Side-chain swaps in a nanobody against D-alanyl-D-alanine dipeptidase

A lysine stands out at this site: it sits on a strand of the target and offers a binder both a hydrocarbon stem to lean on and a positive tip to pair with. The target is D-alanyl-D-alanine dipeptidase from a Gammaproteobacteria bacterium, and the binder is a 116-residue nanobody. All structures and outcomes here come from computation, and none is a laboratory measurement.

Target sequence: MKKTYTLVFIALLSQLAINCSPIESTVSTTLTSTFKELNDGISDDLEKFEITMRYFSKDNFIGRPIPGYYANKAFLTKEAADALLRAQRDFIELGYRLKIYDAYRPQTAVNYFAAWATDLMDSKNKLQYYPNIDKSQLFAEGYIAARSGHSRGSAVDLTLVEIESGREVDMGSPWDFFDPISWAENNQITDQQQANRKLLANIMVTHGFKPLKEEWWHFSFIAEPFPETYFDFPIN

Starting nanobody: QVQLVESGGGLVQPRGSLRLSCAASGFTFSDAAMSWYRQAPGKEREMVSTIYPDPSNTNYSDSVKGRFTISRDNAKNTVYLHMNSLKPEDTAVYYCNAVTVYLDPWGQGTQVTVSS

Predicted complex (target, then binder):
């Protein structure tokens, strides 16, 4: 393999740094006008999402807080956030609320996942998150990717909680469990667990979110405002 | 079998109009989010418009807002794209897509050519 590609990448990074001063105000204003923090502007506490950004904590497949996550806050593009609130209202009528595990994911975090995937000695949480998959296969099997719809502000990882009990609905596998049992249409889970996954997906599809076959918790907003842009602002 | 069949493409003058249709079969049409995408030569496929199961709920790309209108007829299992004020930049293959809980089928596409 030729090493000539590294030099081109370095030149692009230096050009981006040159534009920081006058563009930072414009970029900050644009990000404020294009992204919404979930729960901002919601006065009814029942309509608020439960926010548990697992990459802000050690409770994830790597086992430590992920670079880019510095607060327990969830962001989406405004269009996706508004659609998600409409989905939330439908779930509330059925006795549920959405619990958010991930939303906007900085590209820095995605790069960290990709680097982690190549370090085969770093497998601290294998038993909890990928017990049946060799770490060396996580990239090839599609569980870890170099680019993510989460970094476009158009994907969300979520589950349902019962309003009355506050308990998570039994989906048949936990979030980020990298295993075929987590495939949305897995038929080796119980009939009730299959029905629970369908309940989540039915309402999400109604509000313009596309399911992901391999991950029952992952949904992508169909009408992405930024389908070619991978953002990298920190979650503070 | 699940099927999406587009029609209504063709050659049109600048500032002209076309109506695309996409007939769907093999799934519950009224539950689906229906989208039009387009792909110009040498470019990536891009979303043009989406209409949801509640047909008052729609989205448009910025490049077509005010010129294109998406609609659906659930009795006919058909989604439409009314394209007005066409520009040479609208030249592309237009694809119909449906998203349901388990399915995201694509049509084979219909060519729209706006002569310069």
């Amino acid at each position: 393999m030729k090493k000539t590609y590294t030099l081109v990448f370095i030149a692009l990074l230096s050009q981006l740094a040159i534009n920081c001063s006058p563009i930072e105000s414009t970029v900050s204003t644009t990000l404020t006008s294009t992204f919404k923090e979930l729960n901002d502007g919601i006065s009814d506490d029942l309509e608020k999402f439960e926010i548990t950004m697992r990459y802000f904590s050690k409770d994830n497949f790597i086992g430590r807080p992920i670079p880019g996550y510095y607060a327990n806050k969830a962001f989406l593009t405004k269009e996706a956030a508004d659609a998600l609130l409409r989905a939330q209202r439908d779930f509330i009528e059925l006795g549920y609320r959405l619990k958010i595990y991930d939303a906007y994911r900085p590209q820095t975090a995605v790069n960290y996942f990709a680097a982690w995937a190549t370090d085969l000695m770093d497998s601290k949480n294998k038993l909890q998150y990928y017990p049946n998959i060799d770490k060396s296969q996580l990239f090839a099997e599609g569980y870890i990717a170099a680019r993510s719809g989460h970094s476009r502000g158009s994907a969300v990882d979520l589950t349902l909680v019962e309003i009355e009990s506050g308990r998570e609905v039994d989906m048949g596998s936990p979030w980020d469990f990298f295993d075929p049992i987590s495939w949305a249409e897995n038929n080796q889970i119980t009939d009730q667990q299959q029905a629970n996954r369908k309940l989540l997906a039915n309402i999400m599809v109604t509000h313009g979110f596309k399911p992901l076959k391999e991950e029952w918790w992952h949904f992508s907003f169909i009408a992405e405002p930024f389908p070619e842009t991978y953002f990298d602002f920190p979650i503070n | 079998q699940v099927q999406l069949v587009e029609s209504g493409g063709g050659l049109v003058q600048p500032r002209g109009s076309l109506r695309l249709s996409c007939a769907a079969s093999g799934f519950t049409f009224s539950d689906a989010a229906m989208s039009w995408y387009r792909q110009a030569p040498g470019k990536e496929r891009e979303m043009v418009s989406t209409i949801y199961p509640d047909p008052s709920n729609t989205n448009y790309s910025d490049s077509v807002k005010g010129r294109f209108t998406i609609s659906r007829d659930n009795a006919k299992n058909t989604v439409y794209l009314h394209m007005n004020s066409l520009k040479p930049e609208d030249t592309a293959v237009y694809y119909c897509n449906a998203v349901t809980v388990y399915l995201d089928p694509w049509g084979q596409g219909t060519q729209v050519t706006v002569s310069s």

Residues are numbered sequentially along each chain, without an antibody numbering scheme. The lysine is target K210, which forms a salt bridge with binder D104 in CDR3, the third binding loop. In the same loop, V99 rests against target K210 and I222, V101 against the target helix at A201 and N202, and Y102 against target E185 and K198.

In the binder's CDR2, Y52, P53 and N59 meet target G208, T206 and A223, respectively. From its framework, M47 also touches target A223, and E44 lies near the similarly charged target E228. Each round makes its swaps in the baseline, the best design so far, and is judged against it.

1. What does S35I do in the binder's CDR1? Prediction: The swap is advantageous. The serine only grazes target I222, whereas the isoleucine settles against it. A larger, nonpolar side chain probably makes a better partner for this hydrophobic loop residue. S35I enters the baseline.

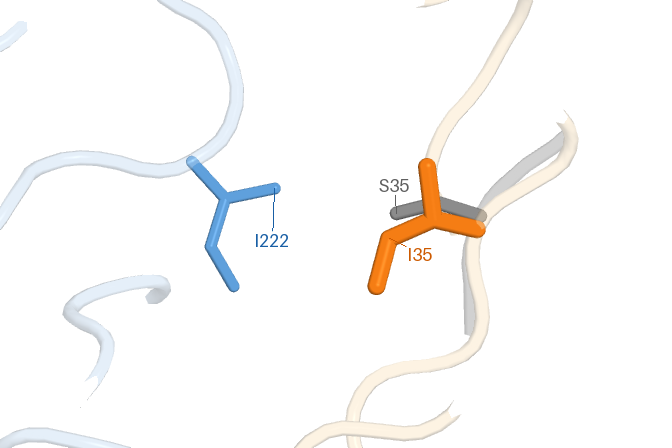
S35I beside target I222, with the old side chain in gray, the new one in orange and the target in blue. In every panel, a dashed line is a polar contact in that particular model; the text counts only contacts that most of the models share.

2. How does V101L fare in CDR3? Prediction: It is strongly damaging. The valine lies against target A201 and N202, but with leucine the nanobody cannot be placed reliably. Both side chains are hydrophobic, so shape is the likelier issue: leucine branches one carbon farther from the backbone and may fit the helix surface poorly. The baseline keeps V101.

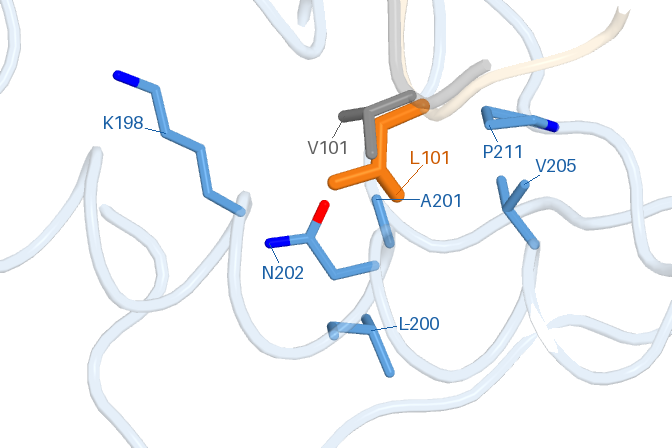
V101L overlaid on the baseline pose, with target K198, A201, N202 and V205 among the residues drawn.

3. What follows from V101P+Y102F, at neighboring CDR3 positions? Prediction: The pair is severely damaging. In the baseline, binder V101 contacts target A201 and N202, while binder Y102 now rests on the target loop at A184 and E185. The variant has no dependable pose from which to read new contacts. Proline restricts the backbone and phenylalanine lacks the tyrosine hydroxyl, so either could be responsible. Neither is kept.

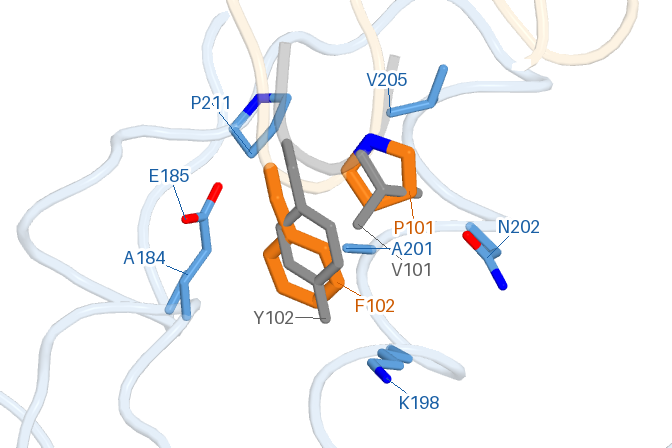
V101P+Y102F with target A184, E185, K198, A201 and N202.

4. What happens with Y102D alone? Prediction: This swap is highly damaging. The tyrosine lies against target A184 and E185. The aspartate still touches E185, but brings a negative charge close to that glutamate. Repulsion, along with the loss of the broad aromatic ring, plausibly explains the result. The baseline stands.

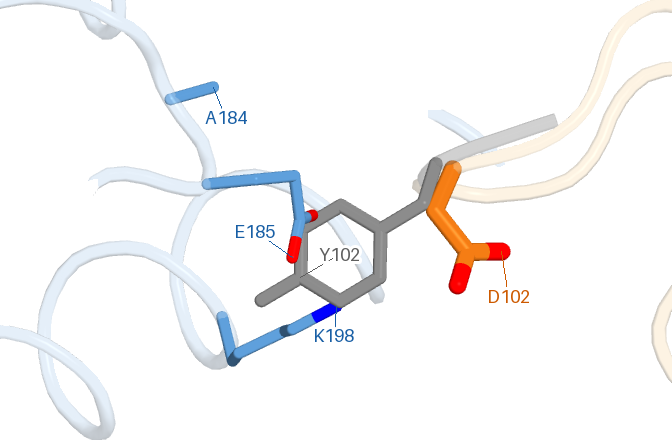
Y102D with target A184, E185 and K198.

5. How does CDR3 respond to V101L+Y102G? Prediction: The combination is strongly damaging. The original residues cover target A201 and N202 on the helix and A184 and E185 on the loop, while the variant's placement is uncertain. Glycine removes the ring and may loosen the binder's loop. However, V101L is already very costly alone in round 2, so glycine's share is unknown. Both swaps are dropped.

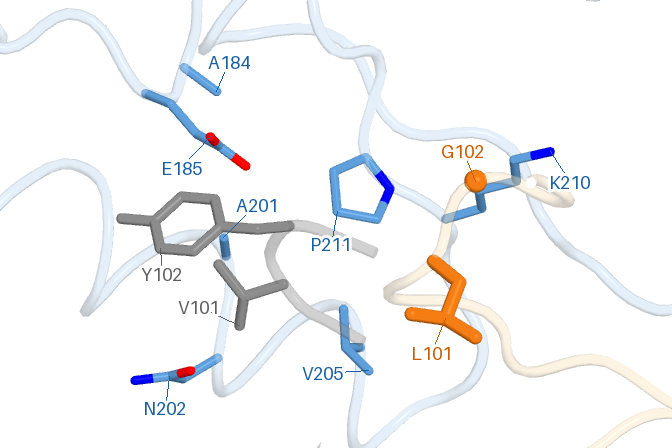
V101L+Y102G superimposed on the baseline pose, near target A184, E185, A201 and N202.

6. What comes of P53L+V99Q, in CDR2 and CDR3? Prediction: Together they are severely damaging. Binder P53 sits against target T206, and binder V99 against target K210 and I222. No trustworthy arrangement emerges after the swaps. Losing proline may relax CDR2, and glutamine puts a longer, polar side chain at a largely nonpolar contact, but the two effects cannot be separated. The baseline is unchanged.

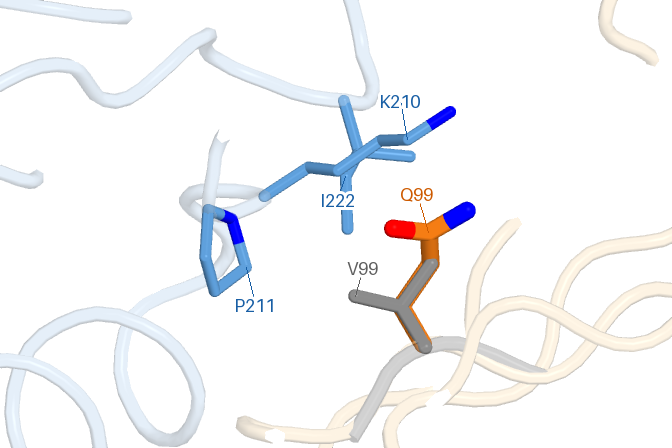
V99Q overlaid on the baseline pose, with target K210, P211 and I222.

7. What does V99I do by itself? Prediction: It is highly damaging. The valine nestles against target K210 and I222, and adding a single carbon leaves the binding pose unresolved. Isoleucine preserves both the hydrophobic character and the branching of valine, which suggests that this position has little spare room. V99 stays.

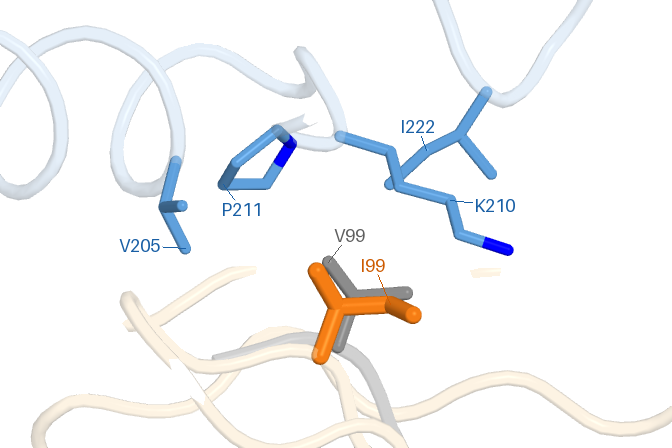
V99I with target V205, K210, P211 and I222.

8. How does A33T+Y52M fare across CDR1 and CDR2? Prediction: The pair is strongly advantageous. Binder A33 only brushes target V205 and I222, whereas threonine forms a hydrogen bond to the backbone of V205. Binder Y52 rests on target G208, and methionine keeps that contact while also reaching target H207. The added hydrogen bond, a flexible side chain that follows the end of the helix, or both may account for the gain. Both swaps join S35I in the baseline.

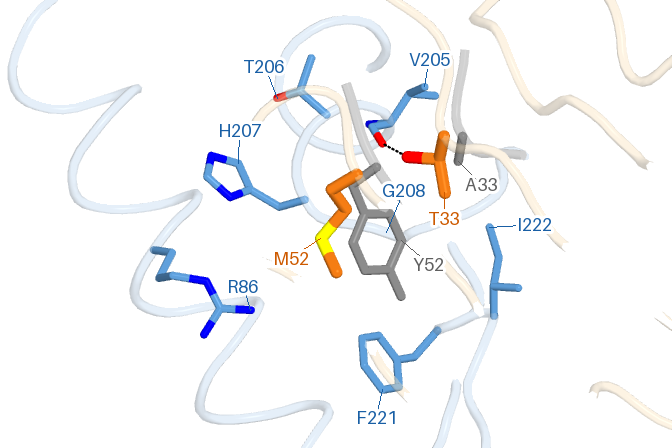
A33T+Y52M with target V205, T206, H207, G208 and I222.

9. What is the effect of N57D+Y102N, in CDR2 and CDR3? Prediction: It is severely damaging. Binder N57 makes only glancing contact with target R86. In this baseline, binder Y102 lies against target E185 and K198 and forms a hydrogen bond to the lysine. The variant cannot be positioned with confidence, so there is no evidence that the new aspartate pairs with R86. Loss of the tyrosine is a reasonable suspect, though it is not isolated here. Neither swap carries forward.

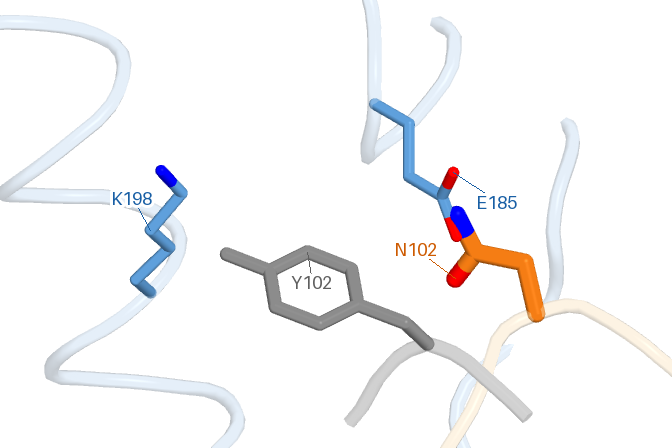
Y102N superimposed on the baseline pose, with target E185 and K198.

10. What happens when CDR1 takes D31P+T33S? Prediction: The pair is damaging. Binder D31 skims target V205 and T206, while proline skims only V205. Serine preserves threonine's hydrogen bond to the backbone of target V205, but binder M52 loses its contact with target H207. A stiffer loop or the missing threonine methyl may shift the neighboring packing. The baseline retains D31 and T33.

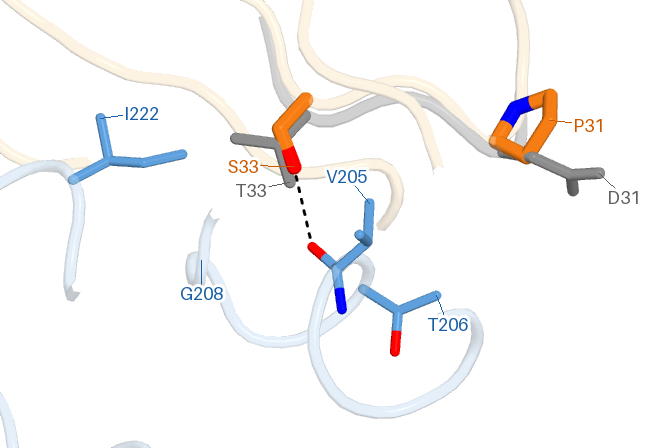
D31P+T33S with target V205, T206, G208 and I222.

11. What follows from T33A+V101I, in CDR1 and CDR3? Prediction: The combination is advantageous. Returning to alanine trades the hydrogen bond to target V205 for faint contact with V205 and I222, and binder M52 again parts from target H207. Meanwhile, binder I101 keeps valine's contacts with target A201 and N202 and extends to K198. This wider coverage of the helix may outweigh the losses, although neither swap is tested alone. Unlike leucine, isoleucine retains valine's branch next to the backbone, which may explain why it fits. Both swaps are adopted.

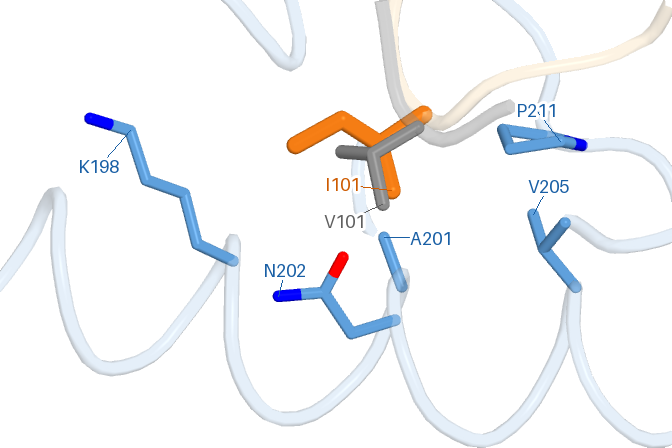
V101I with target K198, A201, N202, V205 and P211.

12. How does V99E+Y102F fare in CDR3? Prediction: It is strongly damaging. Binder V99 contacts target K210 and I222, and binder Y102 contacts target E185 and K198. Glutamate could in principle pair with K210, but the variant yields no reliable pose to support that. A longer, charged group beside I222 may fit badly, and the missing tyrosine hydroxyl may also matter. The baseline stays as it is.

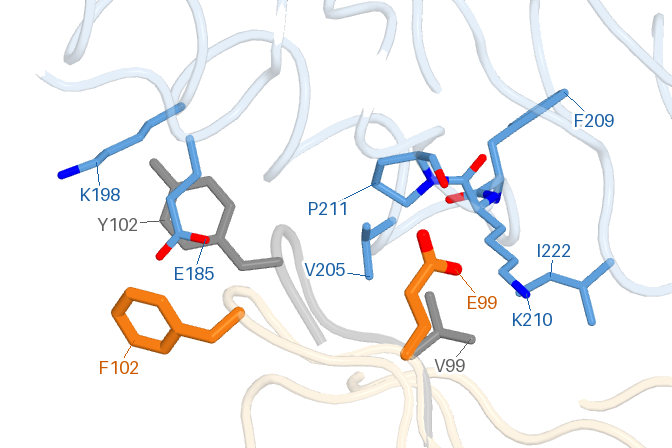
V99E+Y102F overlaid on the baseline pose, near target E185, K198, K210 and I222.

13. What does T100N+Y102N do in the same loop? Prediction: The pair is highly damaging. Binder T100 is only just in reach of target V205 and P211, while binder Y102 presses against target E185 and K198. Where the asparagines would sit is unclear, so new contacts cannot explain the result. Y102N also appears in round 9, which points toward the lost tyrosine without proving it. Both swaps are discarded.

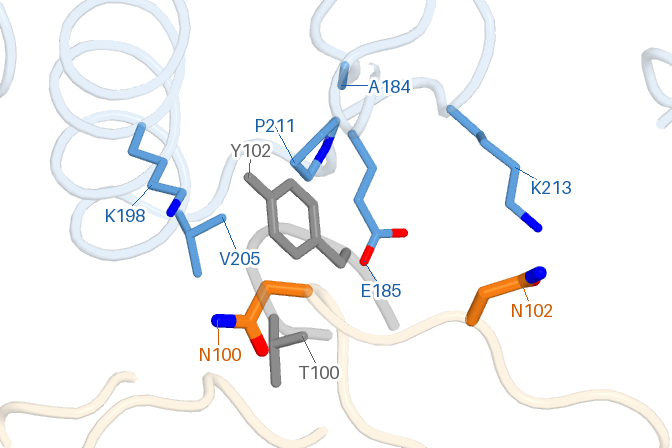
T100N+Y102N superimposed on the baseline pose, near target E185, K198, V205 and P211.

14. How does Y102D behave in the current baseline? Prediction: It is again strongly damaging. The tyrosine spans target E185 and K198, whereas aspartate sits against the negatively charged E185 and forms no salt bridge with the lysine. The agreement with round 4 suggests that a short, acidic side chain is a poor match in either background. Y102 remains.

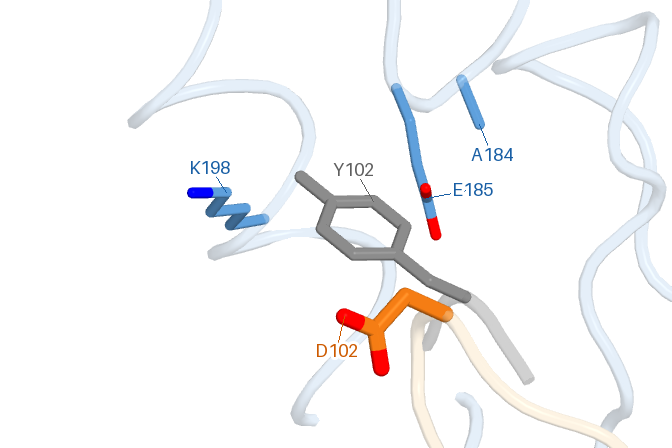
Y102D beside target A184, E185 and K198.

The best design overall comes from round 11. It differs from the start by S35I+Y52M+V101I, since position 33 is back to alanine. Its interface is modelled with confidence, and its predicted binding is far better than that of the starting nanobody.

Final nanobody: QVQLVESGGGLVQPRGSLRLSCAASGFTFSDAAMIWYRQAPGKEREMVSTIMPDPSNTNYSDSVKGRFTISRDNAKNTVYLHMNSLKPEDTAVYYCNAVTIYLDPWGQGTQVTVSS

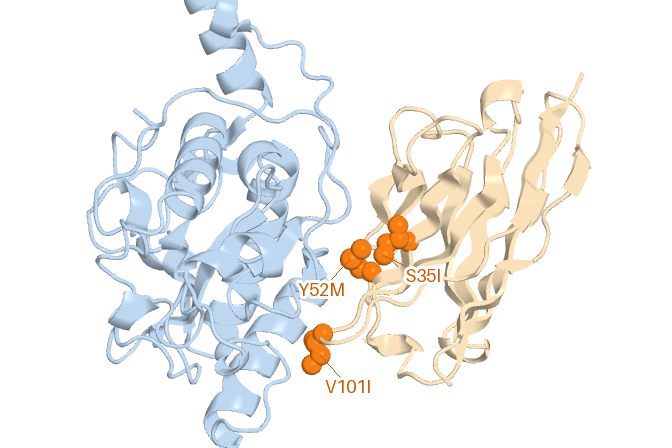
The whole final complex, with the target in pale blue, the binder in pale orange and the side chains changed by S35I+Y52M+V101I as orange spheres.

Against this target, the predictions favor a closely fitted CDR3. Binder position 99 does best with a compact valine against target K210 and I222. Position 101 suits a hydrophobic side chain branched next to the backbone, with isoleucine covering target K198, A201 and N202. Position 102 favors tyrosine against target E185 and K198, and every variant that replaces it fares far worse. Binder D104 keeps its salt bridge with target K210, though no swap tests it.

Outside CDR3, the predictions favor nonpolar packing, most clearly binder I35 against target I222. The best design also has M52 on target G208, P53 on target T206, and the untested M47 and N59 on target A223. It does without a hydrogen bond from position 33.

The predictions argue directly against isoleucine at binder position 99, leucine at 101 and aspartate at 102. On the weaker evidence of paired swaps, they also discourage long polar or charged side chains at 99, proline at 101, and phenylalanine, asparagine or glycine at 102.